The starting design is a 118-residue nanobody (VHH) modelled against a YokE-like PH domain-containing protein from Enterococcus. All structures and outcomes described here are computed predictions, and none has been measured.

Target sequence: MNTSMELYRFSKKYQINYNANEKKGTELFERFLSVYPKVNFNFAFIGFHQYQSFKNHEGMTAYGISGNMLYAVSRKDSYEYNLYRCKSMTGQKKMNGIYLTLEFEKETVVINLGFANGDVVLASLKQSSGKS

Starting design: QVQLQESGGGLVQPGGSLRLSCAASGSVSGIDAIGWYRQVPGKERELVATILDNGLTIFADSARGRFTISRGNAKNTVYLQMNNLKPEDTAVYYCWSVDSRYGGTDTWGQGTQVTVSS

The predicted pose of the binder on its target:
């Protein structure tokens, strides 16, 4: 996948109660692809990057997986994570959505998926990490 | 509306194999993902495996390497092949599908019991 419409439509297919409409979602993935124009993605999703609290997060964020790499473009920055170096991946359901916690040697990444079903997203991340 | 009908559950010894089938009927052209969840009594349903309409397969950690998921070309049927079964695989297995039409809707089958016991 390498167009904003493909990435948006992919991200919506399995995430029930998805809050981004087509205009917003395609705009997020247009910005995402402007940073990563030559990467071909096999998985895509939307969430809220580094979600510490309602008032402390990097906003609605586009994510893509290519091989063992997770790519993210938030309102603040772009990020590249080698999932083979992720020590643990956990998901937790809370009142304001599903929180994914990815622990790397030097940092912890917290992603809020909102009210979407996060099971497929978490499983895809674990599968791309080579962990069993 | 989509209807899901599971079959193939039963009793098997540890190390054995079972093949579950899920037949989808009704408005099946809108299904974006179809797969399997399982539930142990008193616990939440957990993803086992799913196949997306583009052919991508996704497995939970507990299933990866032991289970395979496939789609029948002639019918809207999905198969879960379960090998090297363990007592912890004992659960009710539910077929599950997602349809992105109408704001996104999932559908569940009635479930099929899998029991792994010596």
């Amino acid at each position: 996948m390498n167009t904003s419409m493909e990435l948006y439509r992919f991200s919506k297919k399995y995430q029930i109660n998805y809050n981004a409409n087509e205009k917003k979602g395609t705009e997020l993935f247009e910005r995402f692809l402007s940073v990563y124009p030559k990467v071909n993605f096999n998985f895509a999703f939307i969430g809220f990057h580094q979600y510490q609290s309602f008032k402390n997060h990097e906003g609605m964020t586009a994510y893509g997986i290519s091989g063992n790499m997770l790519y993210a473009v938030s309102r603040k920055d772009s990020y590249e994570y080698n999932l083979y170096r992720c020590k643990s991946m956990t998901g937790q359901k809370k009142m304001n959505g599903i929180y994914l916690t990815l622990e790397f040697e030097k940092e912890t990444v917290v992603i809020n998926l909102g009210f979407a079903n996060g099971d497929v997203v978490l499983a895809s991340l674990k599968q791309s990490s080579g962990k069993s | 509306q989509v209807q899901l009908q599971e079959s193939g559950g039963g009793l098997v010894q540890p190390g054995g194999s079972l093949r579950l089938s899920c037949a989808a009927s009704g408005s099946v052209s809108g299904i974006d993902a179809i797969g399997w969840y399982r539930q142990v009594p008193g616990k939440e349903r957990e993803l086992v495996a799913t196949i997306l309409d583009n052919g991508l397969t996704i497995f939970a950690d507990s299933a990866r390497g032991r289970f395979t998921i496939s789609r029948g070309n002639a019918k809207n049927t999905v198969y879960l092949q379960m090998n090297n079964l363990k007592p912890e695989d004992t659960a009710v297995y539910y077929c599950w599908s997602v349809d992105s039409r109408y704001g996104g809707t999932d559908t569940w089958g009635q479930g099929t019991q899998v029991t792994v016991s010596s």

Numbering is sequential along each chain rather than by antibody convention, and residues belong to the binder unless marked as the target's.

CDR2 supplies much of the starting interface. Leu52 rests on target Phe10, and Asp53 forms a salt bridge with target Lys13, which Asp32 of CDR1 also touches. Ile58 lies against target Phe43, Ala123 and Ser124, while the backbones of Thr57 and Phe59 hydrogen-bond to target Gln127. In CDR3, Asp106 meets target Ile16.

The framework also takes part. Tyr37 hydrogen-bonds to target Asn117 and Asp119, and Leu47 lies against the latter. Glu44 and Asp61 form salt bridges with target Lys93 and Lys126 respectively, and Arg64 reaches target Gln127 and Lys131. Each design below is compared with its parent sequence, the best one up to that point.

## Design 1: positions 32, 57 and 58

The substitutions are aspartate 32 to serine, threonine 57 to alanine and isoleucine 58 to leucine. The old residues meet target Lys13, Gln127 and the Phe43/Ala123/Ser124 patch, respectively. Against the target, this variant is predicted to perform better than the starting design, and it becomes the parent sequence.

Ser32 adds a hydrogen bond to the backbone of target Lys13, Ala57 keeps the backbone bond to target Gln127, and Leu58 rests on target Ser124. Phe59 and Arg64 lose their contacts with target Gln127. The new hydrogen bond may explain the gain, but the three effects cannot be separated.

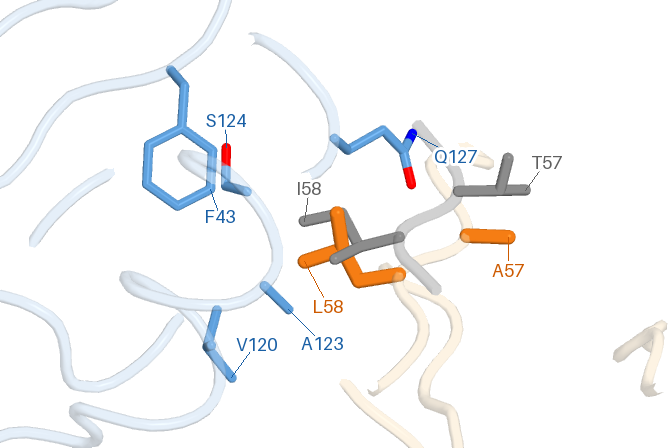
Isoleucine 58 to leucine and threonine 57 to alanine, with old side chains gray, new ones orange, and target residues including Phe43, Ser124 and Gln127 blue. Only one of the repeated predictions is pictured each time, with dashes for its possible hydrogen bonds; only those that persist from model to model count as bonds in the text.

## Design 2: position 33

This design changes alanine 33 to tyrosine in CDR1, where the alanine only grazes target Tyr14. With tyrosine in place, the binder is expected to match the parent sequence, which is retained. Tyr33 lies against target Tyr14 and Val120 and hydrogen-bonds to the former's backbone. There appears to be room for a ring, but the extra contacts bring no clear benefit.

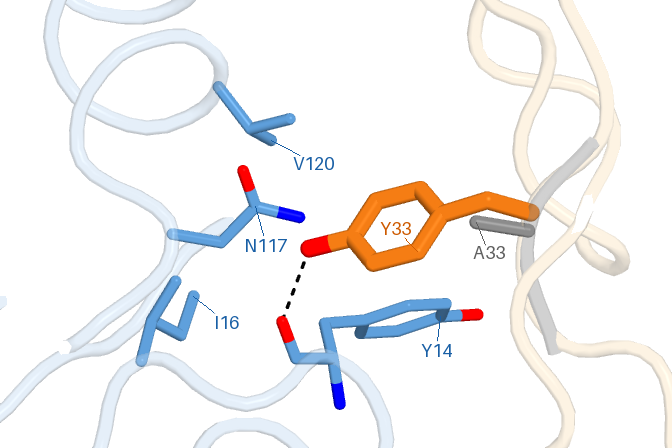
Alanine 33 to tyrosine, beside target Tyr14, Ile16, Asn117 and Val120.

## Design 3: position 52

The substitution is leucine 52 to phenylalanine, at a CDR2 residue that now rests on target Tyr14. The modelled binder underperforms the parent sequence by a wide margin and is discarded. No reliable pose emerges, so its contacts are unknown. A rigid ring may not fit the space that leucine fills.

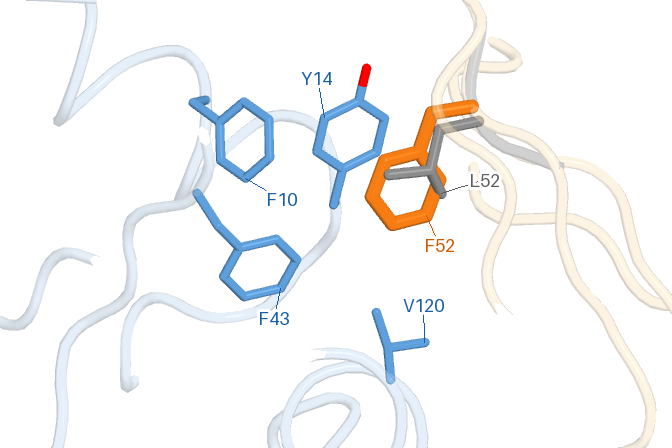
Leucine 52 to phenylalanine, with target Phe10, Tyr14, Phe43 and Val120.

## Design 4: position 56

Changing leucine 56 to methionine alters a CDR2 residue that lightly brushes target Phe43 and Gln127. For predicted binding, the substitution is strongly beneficial, and it is carried forward. Met56 also makes only glancing contact, with target Asn42, Phe43 and Gln127, so the contacts do not explain the gain. Its flexible, unbranched chain may suit this surface better than leucine's forked one.

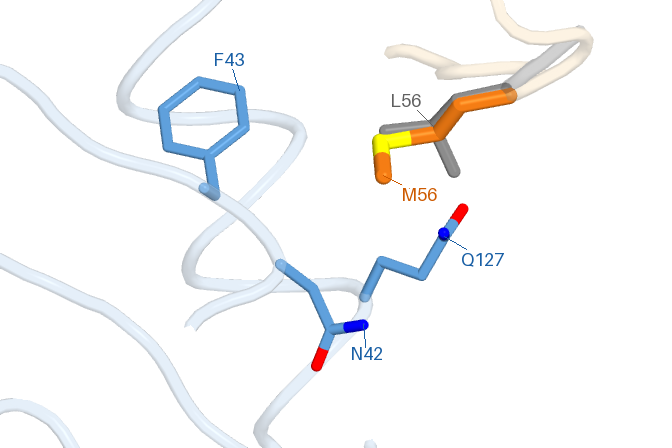
Leucine 56 to methionine, near target Asn42, Phe43 and Gln127.

## Design 5: positions 53 and 59

Two CDR2 substitutions are combined, aspartate 53 to tryptophan and phenylalanine 59 to arginine. Asp53 has a salt bridge to target Lys13 and a hydrogen bond to target Tyr14, whereas Phe59 hardly reaches target Ala123. The variant is predicted to perform far worse than the parent sequence and is dropped. It cannot be placed with confidence. Replacing a paired charge with a bulky neutral ring is a plausible cause, although Arg59 may contribute.

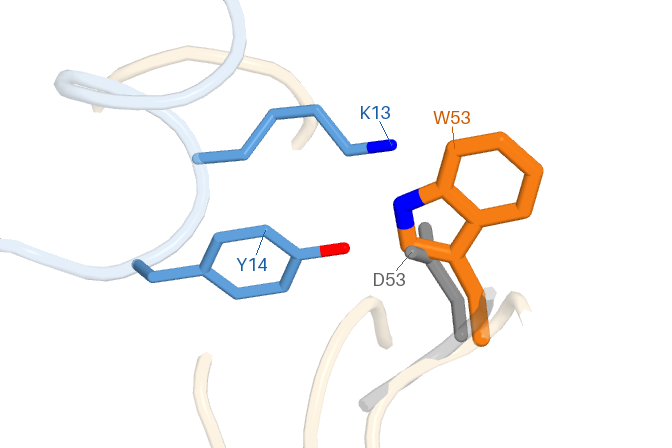
Aspartate 53 to tryptophan, laid onto the parent's pose beside target Lys13 and Tyr14.

## Design 6: positions 33 and 103

Here alanine 33 to isoleucine accompanies glycine 103 to lysine in CDR3. Ala33 now sits against target Tyr14, and Gly103 has no consistent partner. With both in place, the binder is expected to outperform the parent sequence and replaces it.

Ile33 stays on target Tyr14, and Lys103 skims target Gln15. Elsewhere, Met56 settles onto target Phe43, Phe59 and Arg64 regain target Gln127, and Asp106 loses a hydrogen bond to target Gln15. A larger hydrophobic residue at 33 may help seat the binder, though neither substitution is tested alone.

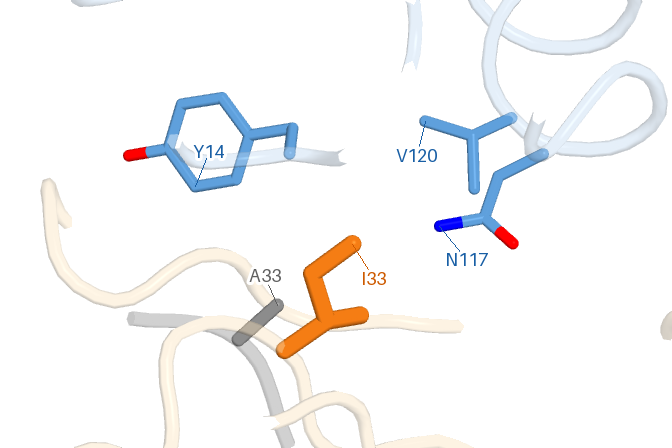
Alanine 33 to isoleucine, with target Tyr14, Asn117 and Val120.

## Design 7: positions 98 and 103

Within CDR3, this design changes valine 98 to phenylalanine and returns lysine 103 to glycine. Val98 lies against target Gln15, which Lys103 only brushes. The modelled binder outperforms the parent sequence, and both substitutions are kept.

Phe98 rests on target Gln15, with Gly103 just within reach. Asp99 and Tyr102 lose backbone hydrogen bonds to that glutamine, and Asp61 leaves target Ser132. The ring may compensate by offering the glutamine a broader face, and the lysine appears dispensable.

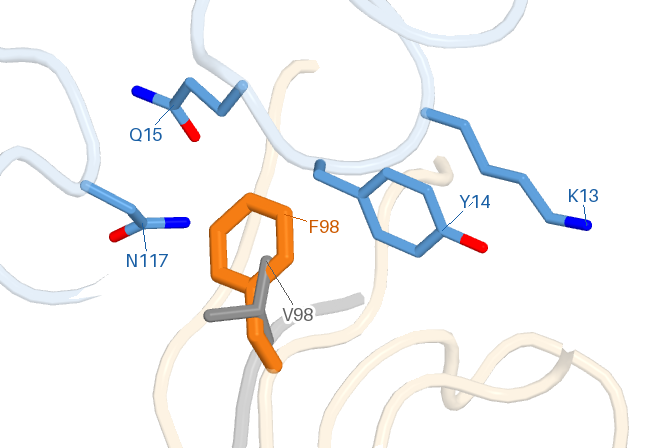
Valine 98 to phenylalanine, beside target Lys13, Tyr14, Gln15 and Asn117.

## Design 8: positions 32 and 100

The substitutions are serine 32 to threonine in CDR1 and serine 100 to threonine in CDR3. Both serines touch target Lys13, and Ser32 also bonds to its backbone and meets target Tyr14. As far as predicted binding goes, the pair is detrimental and is not kept. The threonines preserve these contacts, but Asp53 no longer packs against target Lys13. The added methyl groups may crowd the lysine.

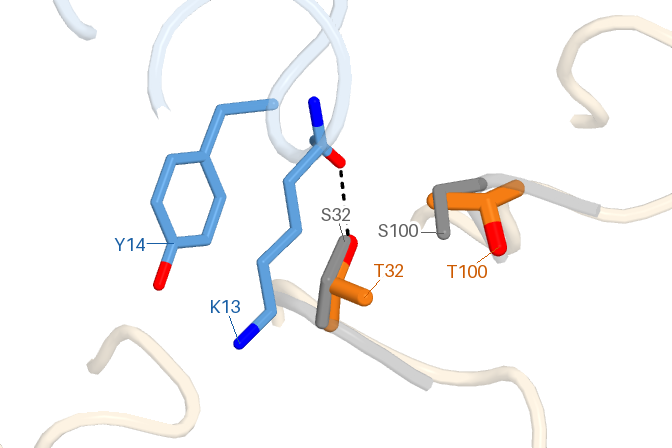
Serine 32 to threonine and serine 100 to threonine, around target Lys13 and Tyr14.

## Design 9: positions 54 and 57

In CDR2, asparagine 54 to aspartate is paired with alanine 57 to isoleucine. Asn54 grazes target Phe10 and Tyr14, and the Ala57 backbone bonds to target Gln127. The variant is computed to perform far worse than the parent sequence, which stands. The contacts are unchanged and offer no explanation. A charge beside aromatic rings, or a branched side chain constraining the loop, could be responsible.

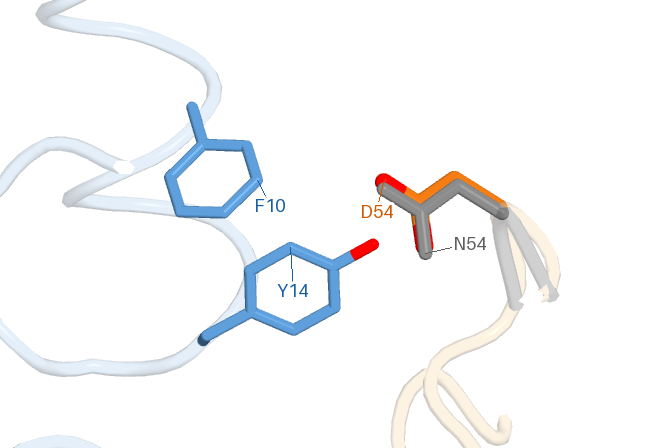
Asparagine 54 to aspartate, near target Phe10 and Tyr14.

## Design 10: position 56

This design reverts methionine 56 to leucine, where the methionine lies against target Phe43. With leucine restored, the binder is predicted to fall far below the parent sequence, so Met56 stays. The variant has no dependable pose. Together with design 4, this isolates a preference for methionine in two backgrounds, possibly because it can bend to follow the target's surface.

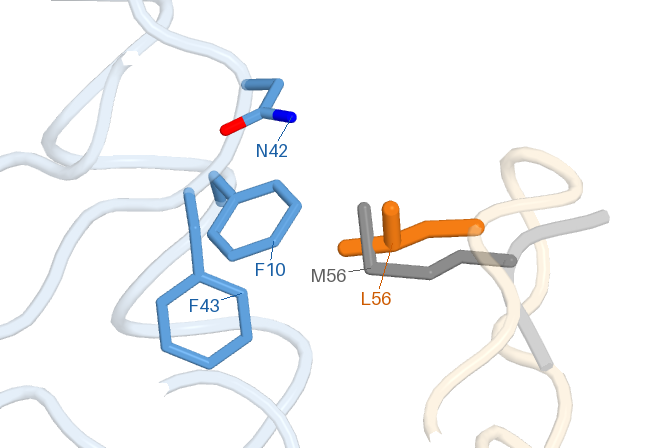
Methionine 56 to leucine, with target Phe10, Asn42 and Phe43.

## Design 11: positions 33 and 103

The substitutions are isoleucine 33 to leucine, on target Tyr14, and glycine 103 to lysine, at the fringe of target Gln15. The modelled binder performs like the parent sequence, which is retained. Leu33 touches target Tyr14 and Val120, while Lys103 remains peripheral. Leu52 gains target Phe10, but Met56 and Trp96 lose their packing against target Phe43 and Asn117, respectively. These changes may roughly cancel.

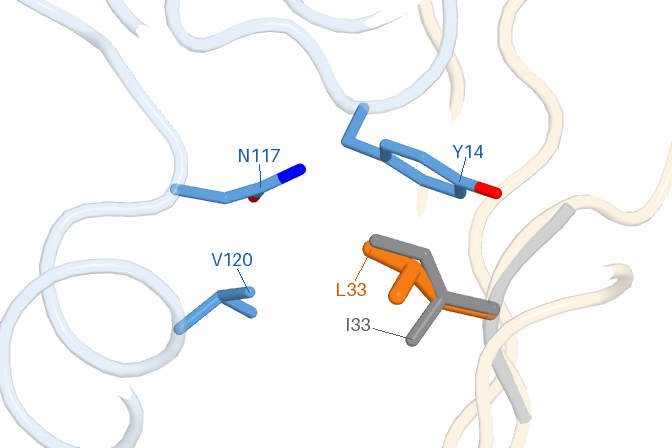
Isoleucine 33 to leucine, beside target Tyr14, Asn117 and Val120.

## Design 12: positions 32 and 98

Serine 32 to aspartate is combined with phenylalanine 98 to glycine. Ser32 bonds to the backbone of target Lys13, and Phe98 rests on target Gln15. For predicted binding, the combination is strongly detrimental, and it is dropped.

Asp32 still touches target Lys13 and Tyr14 but lacks the hydrogen bond, perhaps because a carboxylate cannot donate one as a hydroxyl can. Gly98 scarcely reaches target Gln15, and Met56 loses its packing against target Phe43. Either substitution could account for the decline.

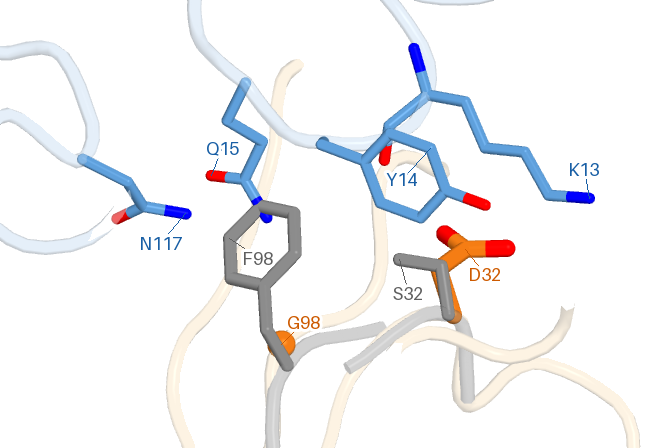
Serine 32 to aspartate and phenylalanine 98 to glycine, with target Lys13, Tyr14, Gln15 and Asn117.

## Design 13: positions 52 and 104

This design changes leucine 52 to valine in CDR2 and glycine 104 to phenylalanine in CDR3. Leu52 lies against target Tyr14, and Gly104 brushes target Gln15. The variant is expected to perform far worse than the parent sequence and is set aside. Its placement is uncertain. Valine may be too short to reach the tyrosine, or CDR3 may not tolerate a ring in place of glycine.

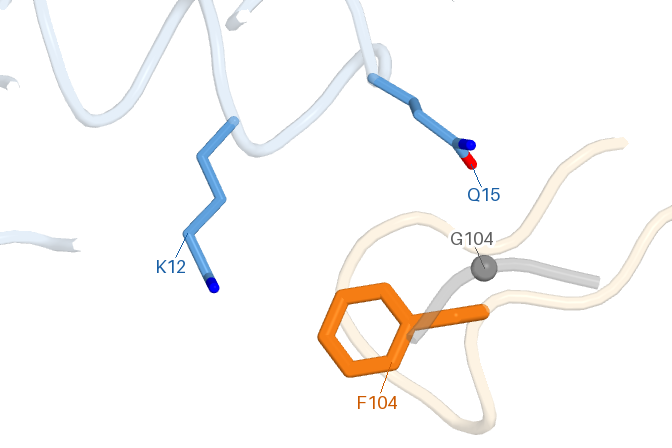
Glycine 104 to phenylalanine, laid onto the parent's pose near target Lys12 and Gln15.

## Design 14: position 54

The substitution is asparagine 54 to phenylalanine, at a CDR2 site in faint contact with target Phe10 and Tyr14. With the ring in place, the binder is predicted to underperform the parent sequence greatly, so Asn54 stays. Phe54 packs against target Tyr14, while Asp53 loses its packing against target Lys13. The new contact may come at the expense of a more valuable neighbor.

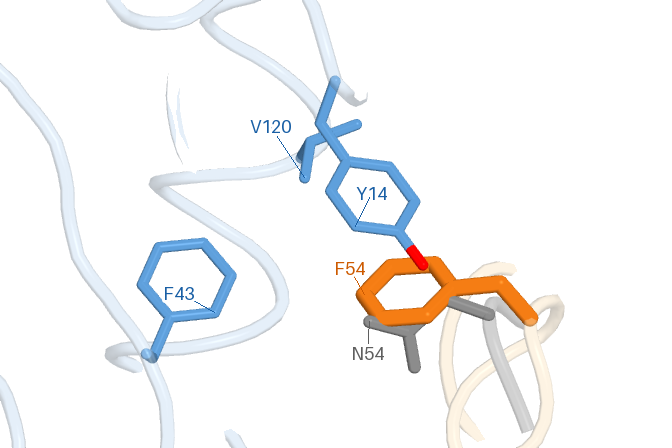
Asparagine 54 to phenylalanine, with the parent laid onto the new pose beside target Tyr14, Phe43 and Val120.

## Design 15: positions 57 and 98

Alanine 57 to threonine accompanies phenylalanine 98 to glycine, at residues that contact target Gln127 and Gln15, respectively. The modelled binder falls far short of the parent sequence and is discarded. Thr57 keeps the backbone hydrogen bond and Ile33 gains target Val120, but Gly98 makes no lasting contact. Because design 12 shares this glycine, the missing ring or a looser CDR3 is a likely cause, though neither design isolates it.

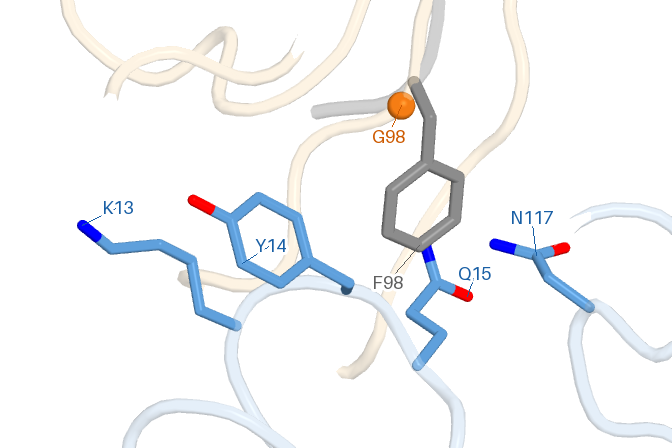
Phenylalanine 98 to glycine, near target Lys13, Tyr14, Gln15 and Asn117.

## Design 16: positions 53 and 96

The substitutions are aspartate 53 to tyrosine in CDR2 and tryptophan 96 to glutamine in CDR3. Asp53 engages target Lys13 and Tyr14, and Trp96 lies against target Asn117. As far as computed binding goes, the pair is highly detrimental and is not kept. No trustworthy pose results. As in design 5, an aromatic residue cannot supply the salt bridge, although losing the broad tryptophan surface may also matter.

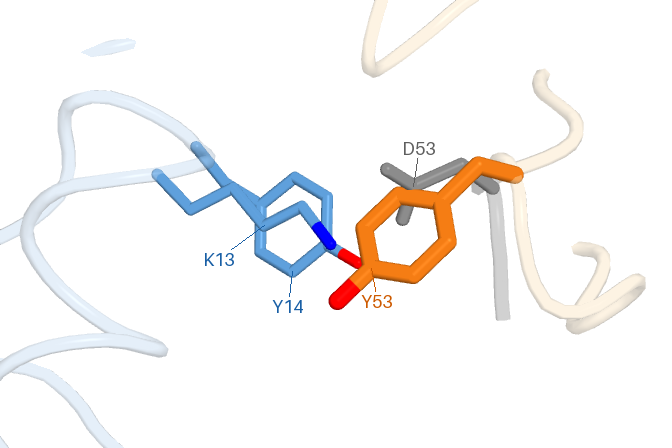
Aspartate 53 to tyrosine, laid onto the parent's pose beside target Lys13 and Tyr14.

## Design 17: positions 32 and 100

This design changes serine 32 to tyrosine and serine 100 to tyrosine, both in contact with target Lys13. The variant is predicted to perform far worse than the parent sequence, which stands.

Both tyrosines touch the lysine, but the hydrogen bond from position 32 disappears and the binder shifts. Asp53, Met56 and Leu58 lose packing against target Lys13, Phe43 and Ala123, respectively. The added bulk probably displaces CDR2.

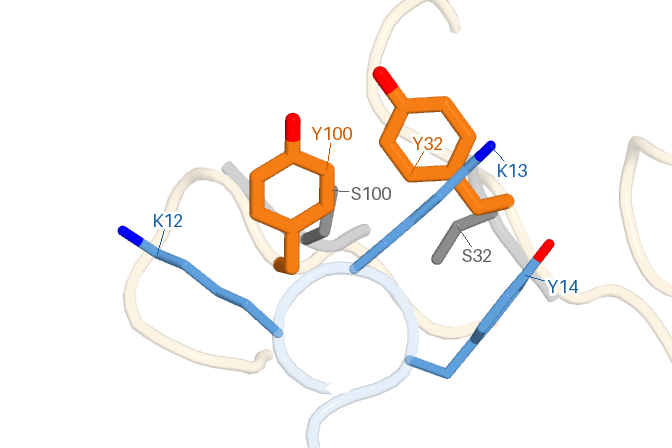
Serine 32 to tyrosine and serine 100 to tyrosine, around target Lys12, Lys13 and Tyr14.

## Design 18: positions 57, 58 and 98

Three starting residues return through alanine 57 to threonine, leucine 58 to isoleucine and phenylalanine 98 to valine. The outgoing residues meet target Gln127, the Ala123/Ser124 pair and Gln15, respectively. With these in place, the binder is expected to underperform the parent sequence and is not adopted.

Thr57 and Ile58 keep the same partners, Val98 only skims target Gln15 and Asn117, and Trp96 gains target Val120. Looser packing at 98 is a plausible cause, but the CDR2 substitutions may share in it.

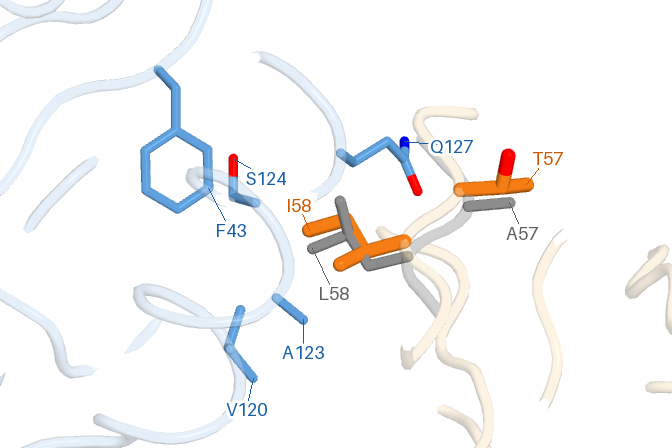
Leucine 58 to isoleucine and alanine 57 to threonine, with target Phe43, Ala123, Ser124 and Gln127.

## The resulting binder and the target's preferences

Design 7 is the best overall and is predicted to bind far better than the starting design. It carries Ser32, Ile33, Met56, Ala57, Leu58 and Phe98, and its interface is modelled with confidence.

Final sequence: QVQLQESGGGLVQPGGSLRLSCAASGSVSGISIIGWYRQVPGKERELVATILDNGMALFADSARGRFTISRGNAKNTVYLQMNNLKPEDTAVYYCWSFDSRYGGTDTWGQGTQVTVSS

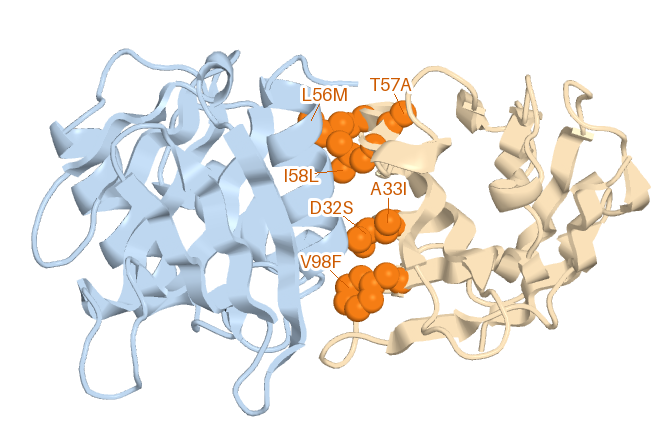
The whole final complex, with the target pale blue, the binder pale orange and side chains that differ from the start as orange spheres.

The predictions favor a close fit around target Lys13, Tyr14 and Gln15. This involves a small hydrogen-bonding serine at 32, another serine at 100, an acidic aspartate at 53, leucine at 52 and an aromatic ring at 98. Apart from Leu52, these preferences are inferred from combined substitutions. Position 33 appears more tolerant, accommodating isoleucine or leucine, and 103 accepts glycine or lysine.

The clearest preference is for flexible, hydrophobic methionine at 56, beside target Phe43. Nearby, Ala57 bonds through its backbone to target Gln127, and Leu58 lies on target Ala123 and Ser124. Trp96 covers target Asn117. The framework contacts, never varied, place Tyr37 and Leu47 at target Asp119, and Asp61 and Arg64 at target Lys126.

The predictions argue against leucine at 56 and phenylalanine at 52 or 54. With less certainty, they also disfavor aromatic residues at 53, added bulk at 32 and 100, glycine at 98, and aspartate at 54 together with isoleucine at 57.